# Gripping a Chain-End Arginine: Heavy and Light Loops on a Sugar 3,4-Ketoisomerase

The target chain ends in an arginine, and that last residue sits in the middle of the site. It offers a positive charge, a long side chain and exposed backbone, and both chains of the antibody reach for it. The target is a sugar 3,4-ketoisomerase from Hymenobacteraceae, possibly one domain of it. The binder is an antibody Fv, a heavy and a light variable domain, numbered sequentially along each chain.

Nothing here is measured: the structures are computed, and each verdict on binding is a prediction drawn from how a modelled interface scores.

Target sequence: MERKSTKLFRIATPAGLGPIPEKEPLNGRPNSENGIHRVCVTSPVMMTSEPQLLPLRHLPDAAGTLISTQDAAGLPFAVQRVFWVFASAQGTQRGGHAHRTTQELLVVLQGTVRVETQTAQGRKTFELTGPTQSLYIPPLCWITVHPSANAVLCCMTSTVFNEADYIREYSIFQNELR

Starting template: VH: QVQLQQPGTDLVKPGASVKLSCKASGYTYTFLGLHWVKQRPGQGLEWIGNIYPVLNLVNQNEKFKNKATLTVDKSSSTAYMHLSSLTSEDSAVYYCAIPHSSKLYWGQGTTLTVSS VL: DIVMTQSQKFMSTSVGDRVSVTCKASQNVEDDVAWYQQKPGQSPKALIYSASSRYSGVPDRFTGSGSGTDFTLTISDVQSEDLTEYFCEQFYGGTSTFGGGTKLEIK

Structure prediction before any mutation:
């Protein structure tokens, strides 16, 4: 008799903060998934217009921790493109753009990354410190990324690469955001 | 080039409703944000609200919360503003406007007349 | 509820002069201010956004300045076609209000 491998489930952790409202309430998003073995019952995360930290489903065991995603299960979009950045010099700044329609998830696989964001709702700064959390970046969100020297930053996007979807000039972003 | 097409005039009776349209063309993609602005005869500009279809986001002047409803038909790149319970105070020119790149594109405006 | 005040409804100037139109916000709006020109019977024309960024195709004689609560549109070398009405607008925090307007007239 064989034990079947189980799919990764998101384990509720203290890092699972809720939406961060522009103005005020302390409220973090509760991380309601508690390592339950039920892959097919998980609904996609509903999109918001604001950047936010999203816990990633993970399954720890004696051999380590597995994180996986299939289709849009537990993510706000179906992933169409993945890329990662590494070997950044100390003090490097990356990003300096927004997307017109593309959604992104940022995951630091190693090291740390600070991400500054701006939307119509205001400015927010996020710290990514490990691979069990992601930062959701909605469309029309300007980002600036500050990786640590040893950082490996993974980005998953809702579209294939399309240069016309980028806003690379801050002044154009300010105009189109208004 | 981006162009915004609005009907030139509309005449309606008090108490009725009307649905004003703004059709955007000249995009590779649909517009990102669209604004509605009211101007009564001989008066200044009044912002009604905006809509960001990609974000499913509507921002609106509280004054118009129970007066105007903003929607978009993405397939036709047409924005709509529904005005309800019309009174003479709703008689105005209504503009739509789209920021795109380094420009702000304006429709020519729809002149709405509310008269018995 | 952010009020934008253009304290002068009318201003007199001459062709070739330098004139400044002012706008005061009732609270800090950072640089989220735009300026518009409107000629009679026409749609508004955007001049400035983000307090000082000129829209494409707007002549260099139009300059925006200010931040926080006090904003200025300056027109250097006034032309006869500039003798029309100007509005400021704030869009801080996702909603917007316009100023009451300032008409430039021949002196």
């Amino acid at each position: 008799m064989e034990r079947k491998s189980t799919k990764l489930f998101r384990i509720a952790t203290p890092a699972g903060l809720g939406p961060i409202p522009e103005k005020e309430p302390l409220n973090g998003r509760p991380n309601s998934e508690n390592g339950i073995h039920r892959v097919c019952v998980t609904s996609p995360v509903m999109m918001t217009s604001e950047p936010q930290l999203l816990p990633l489903r993970h399954l720890p065991d004696a051999a380590g921790t597995l994180i996986s995603t299939q289709d849009a299960a537990g993510l706000p979009f179906a992933v169409q493109r993945v890329f990662w950045v590494f070997a950044s010099a100390q003090g490097t700044q990356r990003g300096g753009h927004a997307h017109r329609t593309t959604q992104e998830l940022l995951v630091v696989l190693q090291g740390t990354v600070r991400v500054e964001t701006q939307t119509a709702q205001g400015r927010k700064t996020f710290e990514l410190t490990g691979p069990t959390q992601s930062l959701y970046i909605p469309p029309l969100c300007w980002i600036t990324v500050h990786p640590s020297a040893n950082a490996v930053l993974c980005c998953m996007t809702s579209t294939v690469f399309n240069e016309a979807d980028y806003i690379r000039e801050y002044s154009i972003f300010q105009n189109e955001l208004r | 080039q981006v162009q915004l097409q609005q009907p030139g005039t509309d005449l309606v009776k008090p108490g009725a409703s009307v649905k004003l349209s703004c059709k955007a063309s000249g995009y590779t993609y649909t517009f990102l944000g669209l604004h509605w602005v009211k101007q009564r005869p001989g008066q200044g500009l009044e912002w009604i609200g905006n809509i960001y279809p990609v974000l499913n986001l509507v921002n609106q002047n509280e004054k118009f919360k129970n007066k105007a409803t903003l929607t978009v038909d993405k397939s036709s790149s047409t924005a709509y503003m529904h005005l309800s319970s019309l009174t003479s105070e709703d008689s105005a020119v209504y503009y739509c406007a789209i920021p795109h790149s380094s420009k702000l594109y304006w429709g020519q405006g729809t002149t709405l007349t509310v008269s018995s | 509820d952010i009020v934008m005040t253009q304290s002068q409804k009318f201003m007199s100037t001459s062709v070739g002069d330098r004139v400044s139109v002012t706008c005061k916000a009732s609270q800090n709006v950072e640089d989220d201010v735009a300026w518009y020109q409107q000629k009679p019977g026409q749609s508004p024309k955007a001049l400035i956004y983000s307090a000082s960024s000129r829209y494409s195709g707007v002549p260099d004689r139009f300059t925006g300045s200010g931040s926080g609560t006090d904003f200025t549109l300056t027109i250097s070398d006034v032309q006869s076609e500039d003798l029309t009405e100007y509005f400021c607008e704030q869009f801080y925090g996702g909603t917007s209000t316009f100023g009451g307007g300032t008409k430039l007239e021949i002196k």

The closing arginine is R178. In the starting model, light E89 forms a salt bridge with it, light Y36 and Y55 hydrogen-bond to it, and light F91 packs against it. Heavy H35 and Y52 bond to its backbone. The helix just before it, S171 to L177, runs beneath both chains. Heavy CDR-H1 and CDR-H2 also meet R100, T101, P139 and L140, while light CDR-L3 lies near the loop A120 to G122.

Each round tests its substitutions on the current template, the best design so far.

## Round 1: light Y55W

Q: Before I put light Y55W on the order sheet, tell me: is it predicted to hurt binding to the target?

A: Yes, predicted binding suffers, and the template stays as it was. Y55 sits in CDR-L2, where it packs on N175 and hydrogen-bonds to both N175 and R178. W55 keeps the packing but loses both bonds. Neighboring light Y49 also loses its contacts with S171 and N175. A likely reason is that tryptophan, though aromatic, lacks the hydroxyl that tyrosine brings to this polar spot.

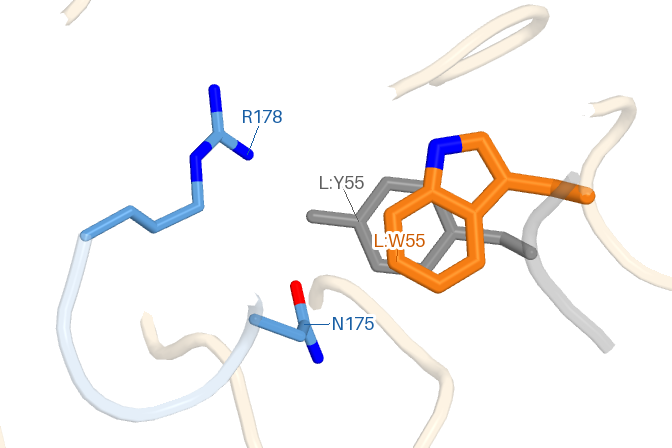
Light Y55W with target residues N175 and R178; the old side chain is gray, the new one orange and the target blue. Throughout, dashed lines are the polar contacts of just the one model drawn; the text goes by what most predictions agree on, which may be fewer bonds.

## Round 2: light G93R

Q: How is predicted binding affected by light G93R?

A: Positively, so R93 joins the template. G93, in CDR-L3, makes only slight contact with A120. R93 packs on Q121 next door. Glycine has no side chain to offer, so the gain plausibly comes from a long, polar one reaching a polar loop.

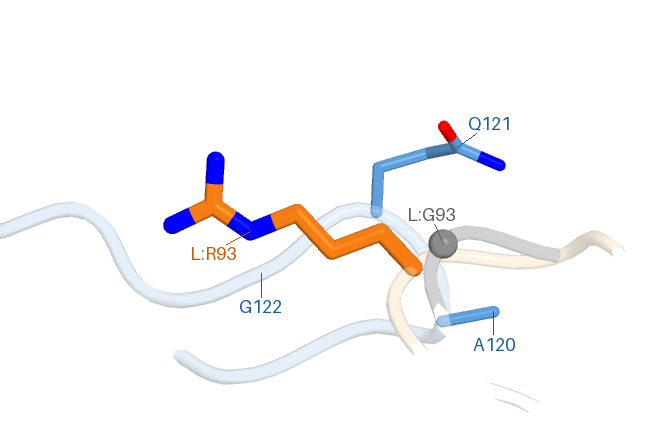
Light G93R beside target residues A120, Q121 and G122.

## Round 3: heavy N50E + heavy V54W + light G94I

Q: Is heavy N50E + heavy V54W + light G94I predicted to be harmful or helpful to the complex with the target?

A: Harmful, by a large margin; the template is unchanged. Before the change, heavy N50 lightly touches R178, heavy V54 packs on T101 and P139, and light G94 shares a backbone-to-backbone hydrogen bond with A120. The model of the variant is too uncertain to say what replaces these contacts. Tryptophan is far bulkier than valine and may not fit the space by P139, but the three substitutions arrive together and none can be blamed alone.

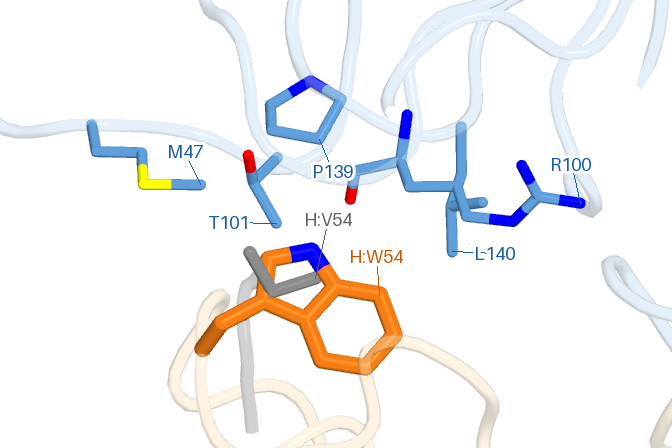
Heavy V54W, with the variant laid onto the earlier design's pose, near target residues M47, R100, T101, P139 and L140.

## Round 4: heavy Y52R + light G94S

Q: What happens to predicted affinity for the target when heavy Y52R + light G94S is introduced into the binder?

A: Predicted affinity rises, and both substitutions enter the template. Heavy Y52, in CDR-H2, packs on L140 and bonds to the backbone of L177 and R178. R52 gives up the packing but bonds to the backbone of E176, L177 and R178. Light S94 trades the glycine's backbone bond with A120 for a hydrogen bond to Q121. Light S50 loses its bond to Q174, so the exchange has a cost. Arginine's capacity for several hydrogen bonds may suit this stretch of exposed backbone, though the round cannot separate its effect from that of S94.

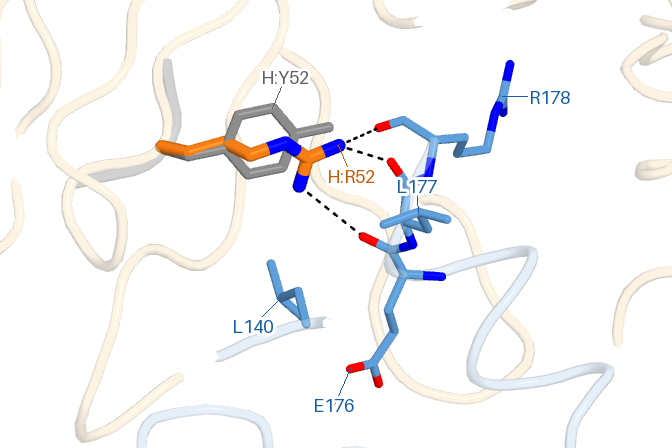
Heavy Y52R, with the old binder laid onto the new pose, near target residues L140, E176, L177 and R178.

## Round 5: light R93G + light S94G

Q: Tell me whether the light R93G + light S94G variant is predicted to gain or lose affinity for the target.

A: It loses predicted affinity, so R93 and S94 remain in the template. There, R93 packs on Q121 and bonds to its backbone, while S94 also hydrogen-bonds to Q121. With glycine at both positions, neither residue holds a steady contact, and heavy P99 stops packing on R178. The simplest inference is that the loop needs side chains here, although the pair does not show which one matters more.

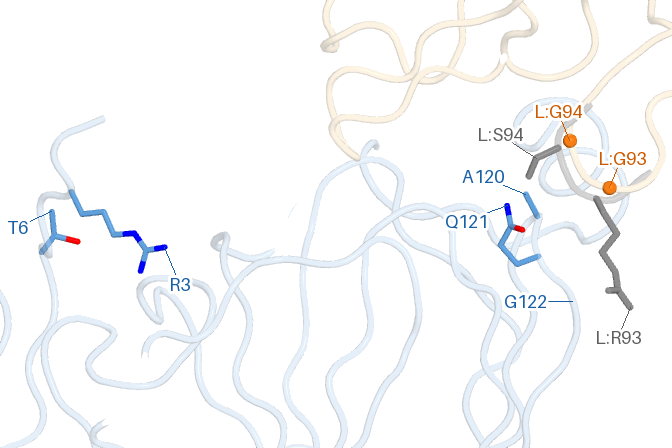
Light R93G and S94G near target residues R3, T6, A120, Q121 and G122.

## Round 6: heavy R52E + heavy H100Y

Q: Before I put heavy R52E + heavy H100Y on the order sheet, tell me: is the pair predicted to hurt binding to the target?

A: Yes, predicted binding suffers, and the template keeps R52 and H100. E52 loses all three backbone bonds to E176, L177 and R178. In CDR-H3, H100 only grazes R100, N175 and E176, whereas Y100 packs on R100. The pose shifts as well: heavy L55 leaves S49, light E30 loses its salt bridge with R123, and light R93 gains a bond to Q121 through its own backbone. Placing a negative charge near E176 may be part of the trouble, but the two substitutions are not tested apart.

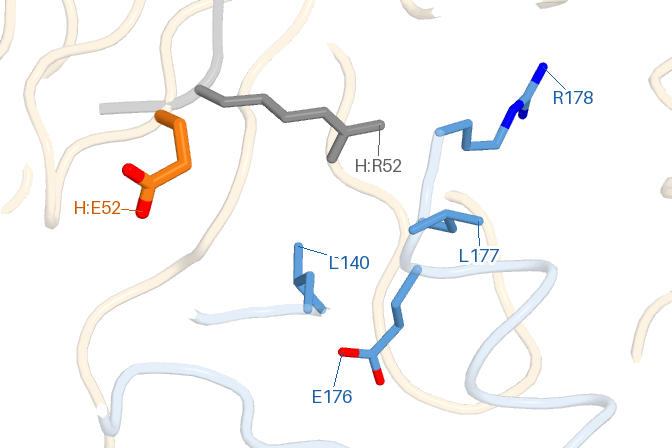
Heavy R52E near target residues L140, E176, L177 and R178.

## Round 7: heavy N50W + heavy S101Y + light Y92Q

Q: How is predicted binding affected by heavy N50W + heavy S101Y + light Y92Q?

A: Negatively; the template stands. Heavy W50 touches R178 as lightly as N50 did, and light position 92 has no steady contact either way. Heavy Y101 keeps its backbone bonds to N175 and E176 and adds packing on R100 and I172. Yet the pose shifts, costing heavy R52 its bond to the E176 backbone, light R93 its packing on Q121 and light S94 its bond to Q121. Perhaps the bulk of the new aromatics disturbs the fit, so that local gains are paid for elsewhere.

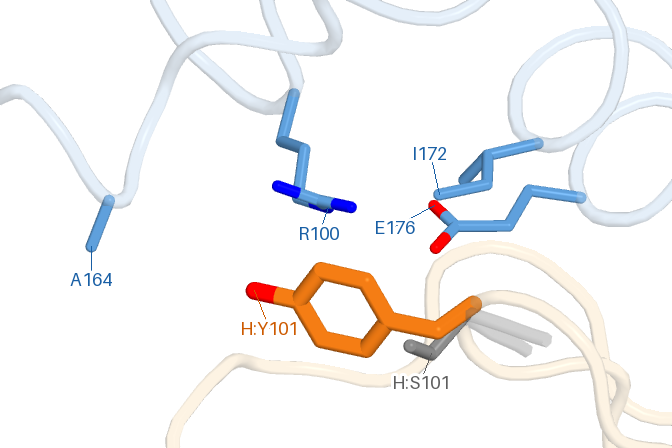
Heavy S101Y near target residues R100, A164, I172 and E176.

## Round 8: heavy V58T + heavy L104M

Q: Is heavy V58T + heavy L104M predicted to be harmful or helpful to the complex with the target?

A: Neither; it is predicted to be roughly neutral, and the template is kept. Heavy position 58 makes no steady contact before or after, and position 104 only brushes R178 as leucine or methionine. Heavy Y29 gains a bond to the backbone of D165, with no clear predicted benefit. Small changes at positions that contribute little contact would be expected to matter little.

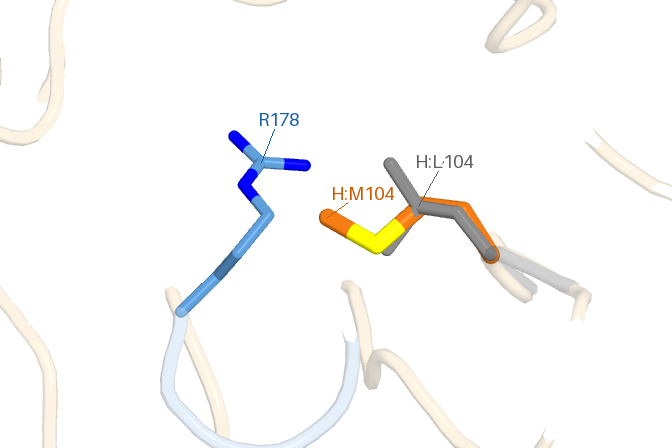
Heavy L104M near target residue R178.

## Round 9: light S53K

Q: What happens to predicted affinity for the target when light S53K is introduced into the binder?

A: Predicted affinity holds steady, and S53 stays in the template. This CDR-L2 serine makes no steady contact, while K53 packs on S171. One added contact from a long, flexible side chain may simply be too weak to register.

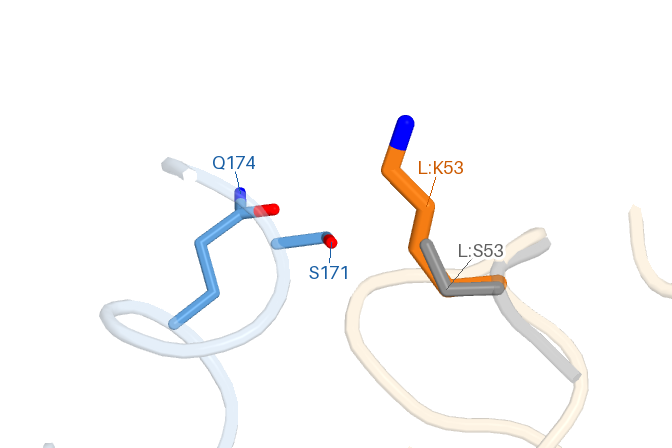
Light S53K near target residues S171 and Q174.

## Round 10: heavy N56Y + light Q90K + light R93D

Q: Tell me whether the heavy N56Y + light Q90K + light R93D variant is predicted to gain or lose affinity for the target.

A: It loses predicted affinity; the template does not change. Heavy N56 has no steady contact, and Y56 finds only a faint one with the target's K23. Light position 90 is out of contact in both versions. Light D93 loses the packing on Q121 and the bond to its backbone, the pose shifts, and heavy P99 leaves R178. Aspartate is shorter than arginine and oppositely charged, which may explain the lost grip on Q121, though the drop belongs to all three substitutions together.

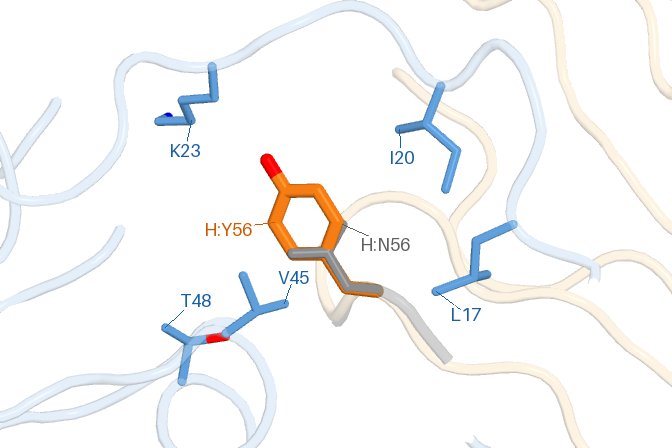
Heavy N56Y, with the old binder laid onto the new pose, near target residues L17, I20, K23, V45 and T48.

## Round 11: heavy R52H + light Y49H

Q: Before I put heavy R52H + light Y49H on the order sheet, tell me: is the pair predicted to hurt binding to the target?

A: No, it is predicted to be essentially neutral, and the template is retained. Heavy H52 keeps the bond to the R178 backbone but drops those to E176 and L177. Light H49, a framework position, loses its bond to the S171 backbone, still packs on S171 and N175, and adds Q174. Heavy N50 gains a bond to the R178 backbone and light D31 one to Q174, while heavy P99 loses its packing on R178. Histidine is also polar, and these gains may offset the losses.

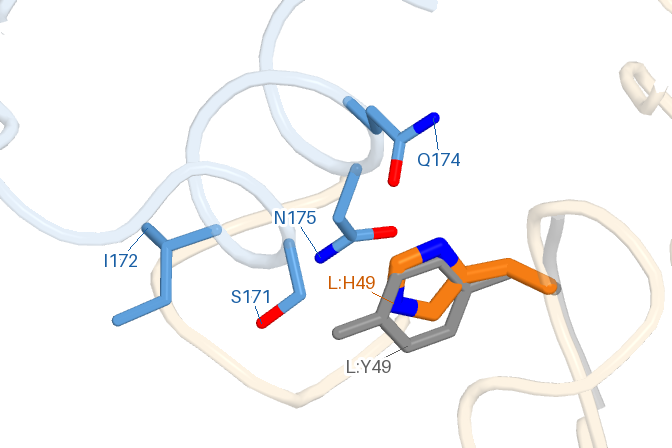
Light Y49H near target residues S171, I172, Q174 and N175.

## Round 12: heavy L32F + light F91L

Q: How is predicted binding affected by heavy L32F + light F91L?

A: Negatively, so the template keeps L32 and F91. Heavy L32, in CDR-H1, packs on R100 and L140; F32 holds L140 but exchanges R100 for E176. Light L91 still packs on R178, as F91 does. The pose shifts, but these contacts do not clearly explain the decline.

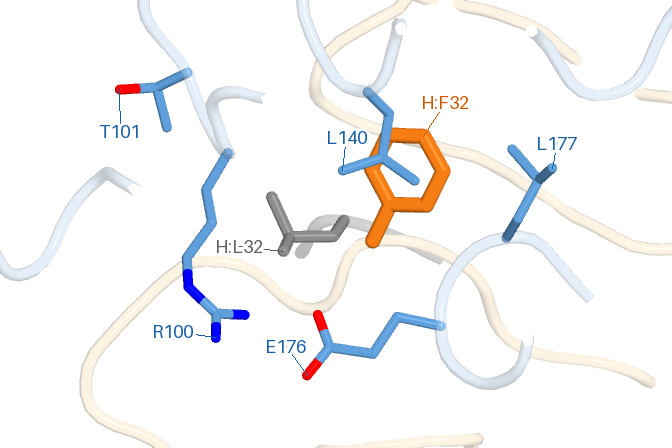
Heavy L32F near target residues R100, T101, L140, E176 and L177.

## Round 13: heavy L32N + heavy L55P + light E30D

Q: Is heavy L32N + heavy L55P + light E30D predicted to be harmful or helpful to the complex with the target?

A: Harmful, again by a large margin, and the template holds. Heavy N32 replaces packing on R100 and L140 with a hydrogen bond to E176. Heavy P55 leaves S49 and P139 for M47, and heavy V54 comes off P139 too. Light D30 barely reaches R123, where E30 forms a salt bridge. The losses suggest that greasy contact and charge pairing are both weakened, but the shares cannot be divided.

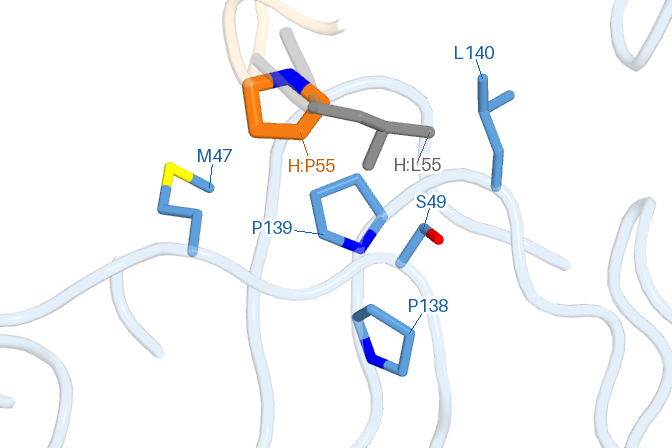
Heavy L55P near target residues M47, S49, P138, P139 and L140.

## Round 14: heavy H100F + heavy S101E + heavy S102T

Q: What happens to predicted affinity for the target when heavy H100F + heavy S101E + heavy S102T is introduced into the binder?

A: Predicted affinity rises, and all three substitutions join the template. In CDR-H3, F100 packs on R100 and E176, which H100 merely grazes. E101 keeps the backbone bonds to N175 and E176 that S101 makes. T102 packs on I172, where S102 only skims N175, and heavy Y29 gains packing on T101. Added nonpolar surface from phenylalanine and threonine may help, but the contacts show no distinct role for the glutamate side chain, and the trio is not separated.

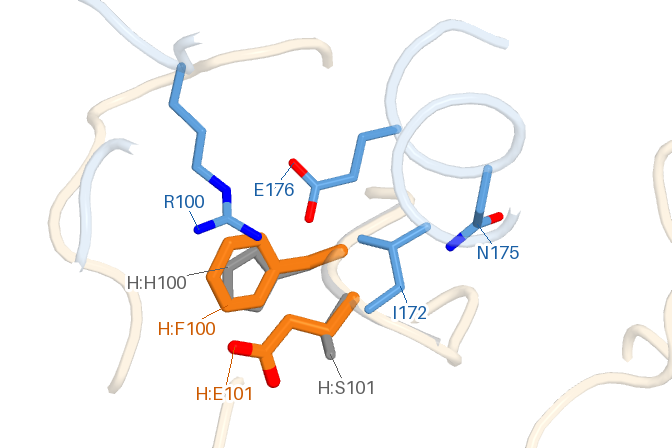
Heavy S101E and H100F near target residues R100, I172, N175 and E176.

## The final template

The design from this last round is the overall best, predicted to bind far better than the start. It carries heavy R52, F100, E101 and T102 with light R93 and S94.

Final sequence: VH: QVQLQQPGTDLVKPGASVKLSCKASGYTYTFLGLHWVKQRPGQGLEWIGNIRPVLNLVNQNEKFKNKATLTVDKSSSTAYMHLSSLTSEDSAVYYCAIPFETKLYWGQGTTLTVSS VL: DIVMTQSQKFMSTSVGDRVSVTCKASQNVEDDVAWYQQKPGQSPKALIYSASSRYSGVPDRFTGSGSGTDFTLTISDVQSEDLTEYFCEQFYRSTSTFGGGTKLEIK

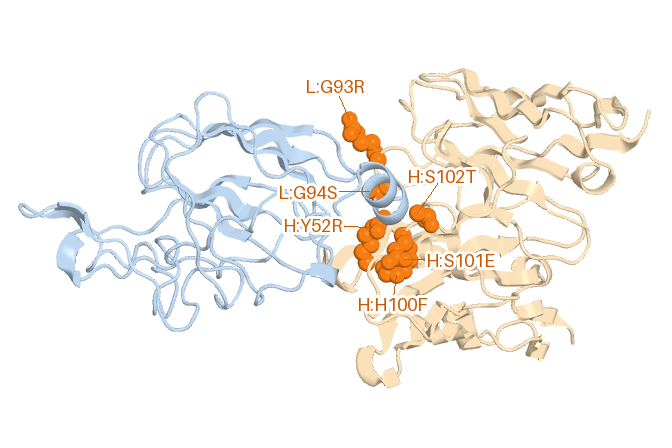
The whole final complex, with the target pale blue, the binder pale orange and the side chains that differ from the start shown as orange spheres.

## What this target wants from a binder

The predictions favor a polar, partly aromatic light-chain grip on R178 and N175. Y55 has the clearest support, since tryptophan alone lowers predicted binding there. Y36, E89 and F91 also hold R178 in the final model; the first two are never varied, and F91L appears only in a losing pair.

At the Q121 loop, the predictions favor arginine at light 93, which helps on its own. Glycine and aspartate there both appear in losing combinations. Serine at light 94 fits alongside it, though its own share is unknown.

Beneath heavy CDR-H2, position 52 wants a side chain that can bond to the backbone from E176 to R178. Arginine does this in the best design, histidine is tolerated in a neutral pair, and glutamate is best avoided, with the caution that it was tested alongside H100Y. Near R100, T101 and P139, the safer choice is to keep the modest greasy side chains L32, V54 and L55, because every round that changes them is predicted to lose, always in company.

In CDR-H3, the combination F100, E101 and T102 is favored as a set. An aromatic at 100 is no guarantee, since Y100 belongs to a losing pair, and tyrosine at 101 gains contacts in a round that still loses. Light 53 and heavy 58 and 104 look permissive for the changes tried. Across the site, a new contact is worth having only if the rest of the interface keeps its hold.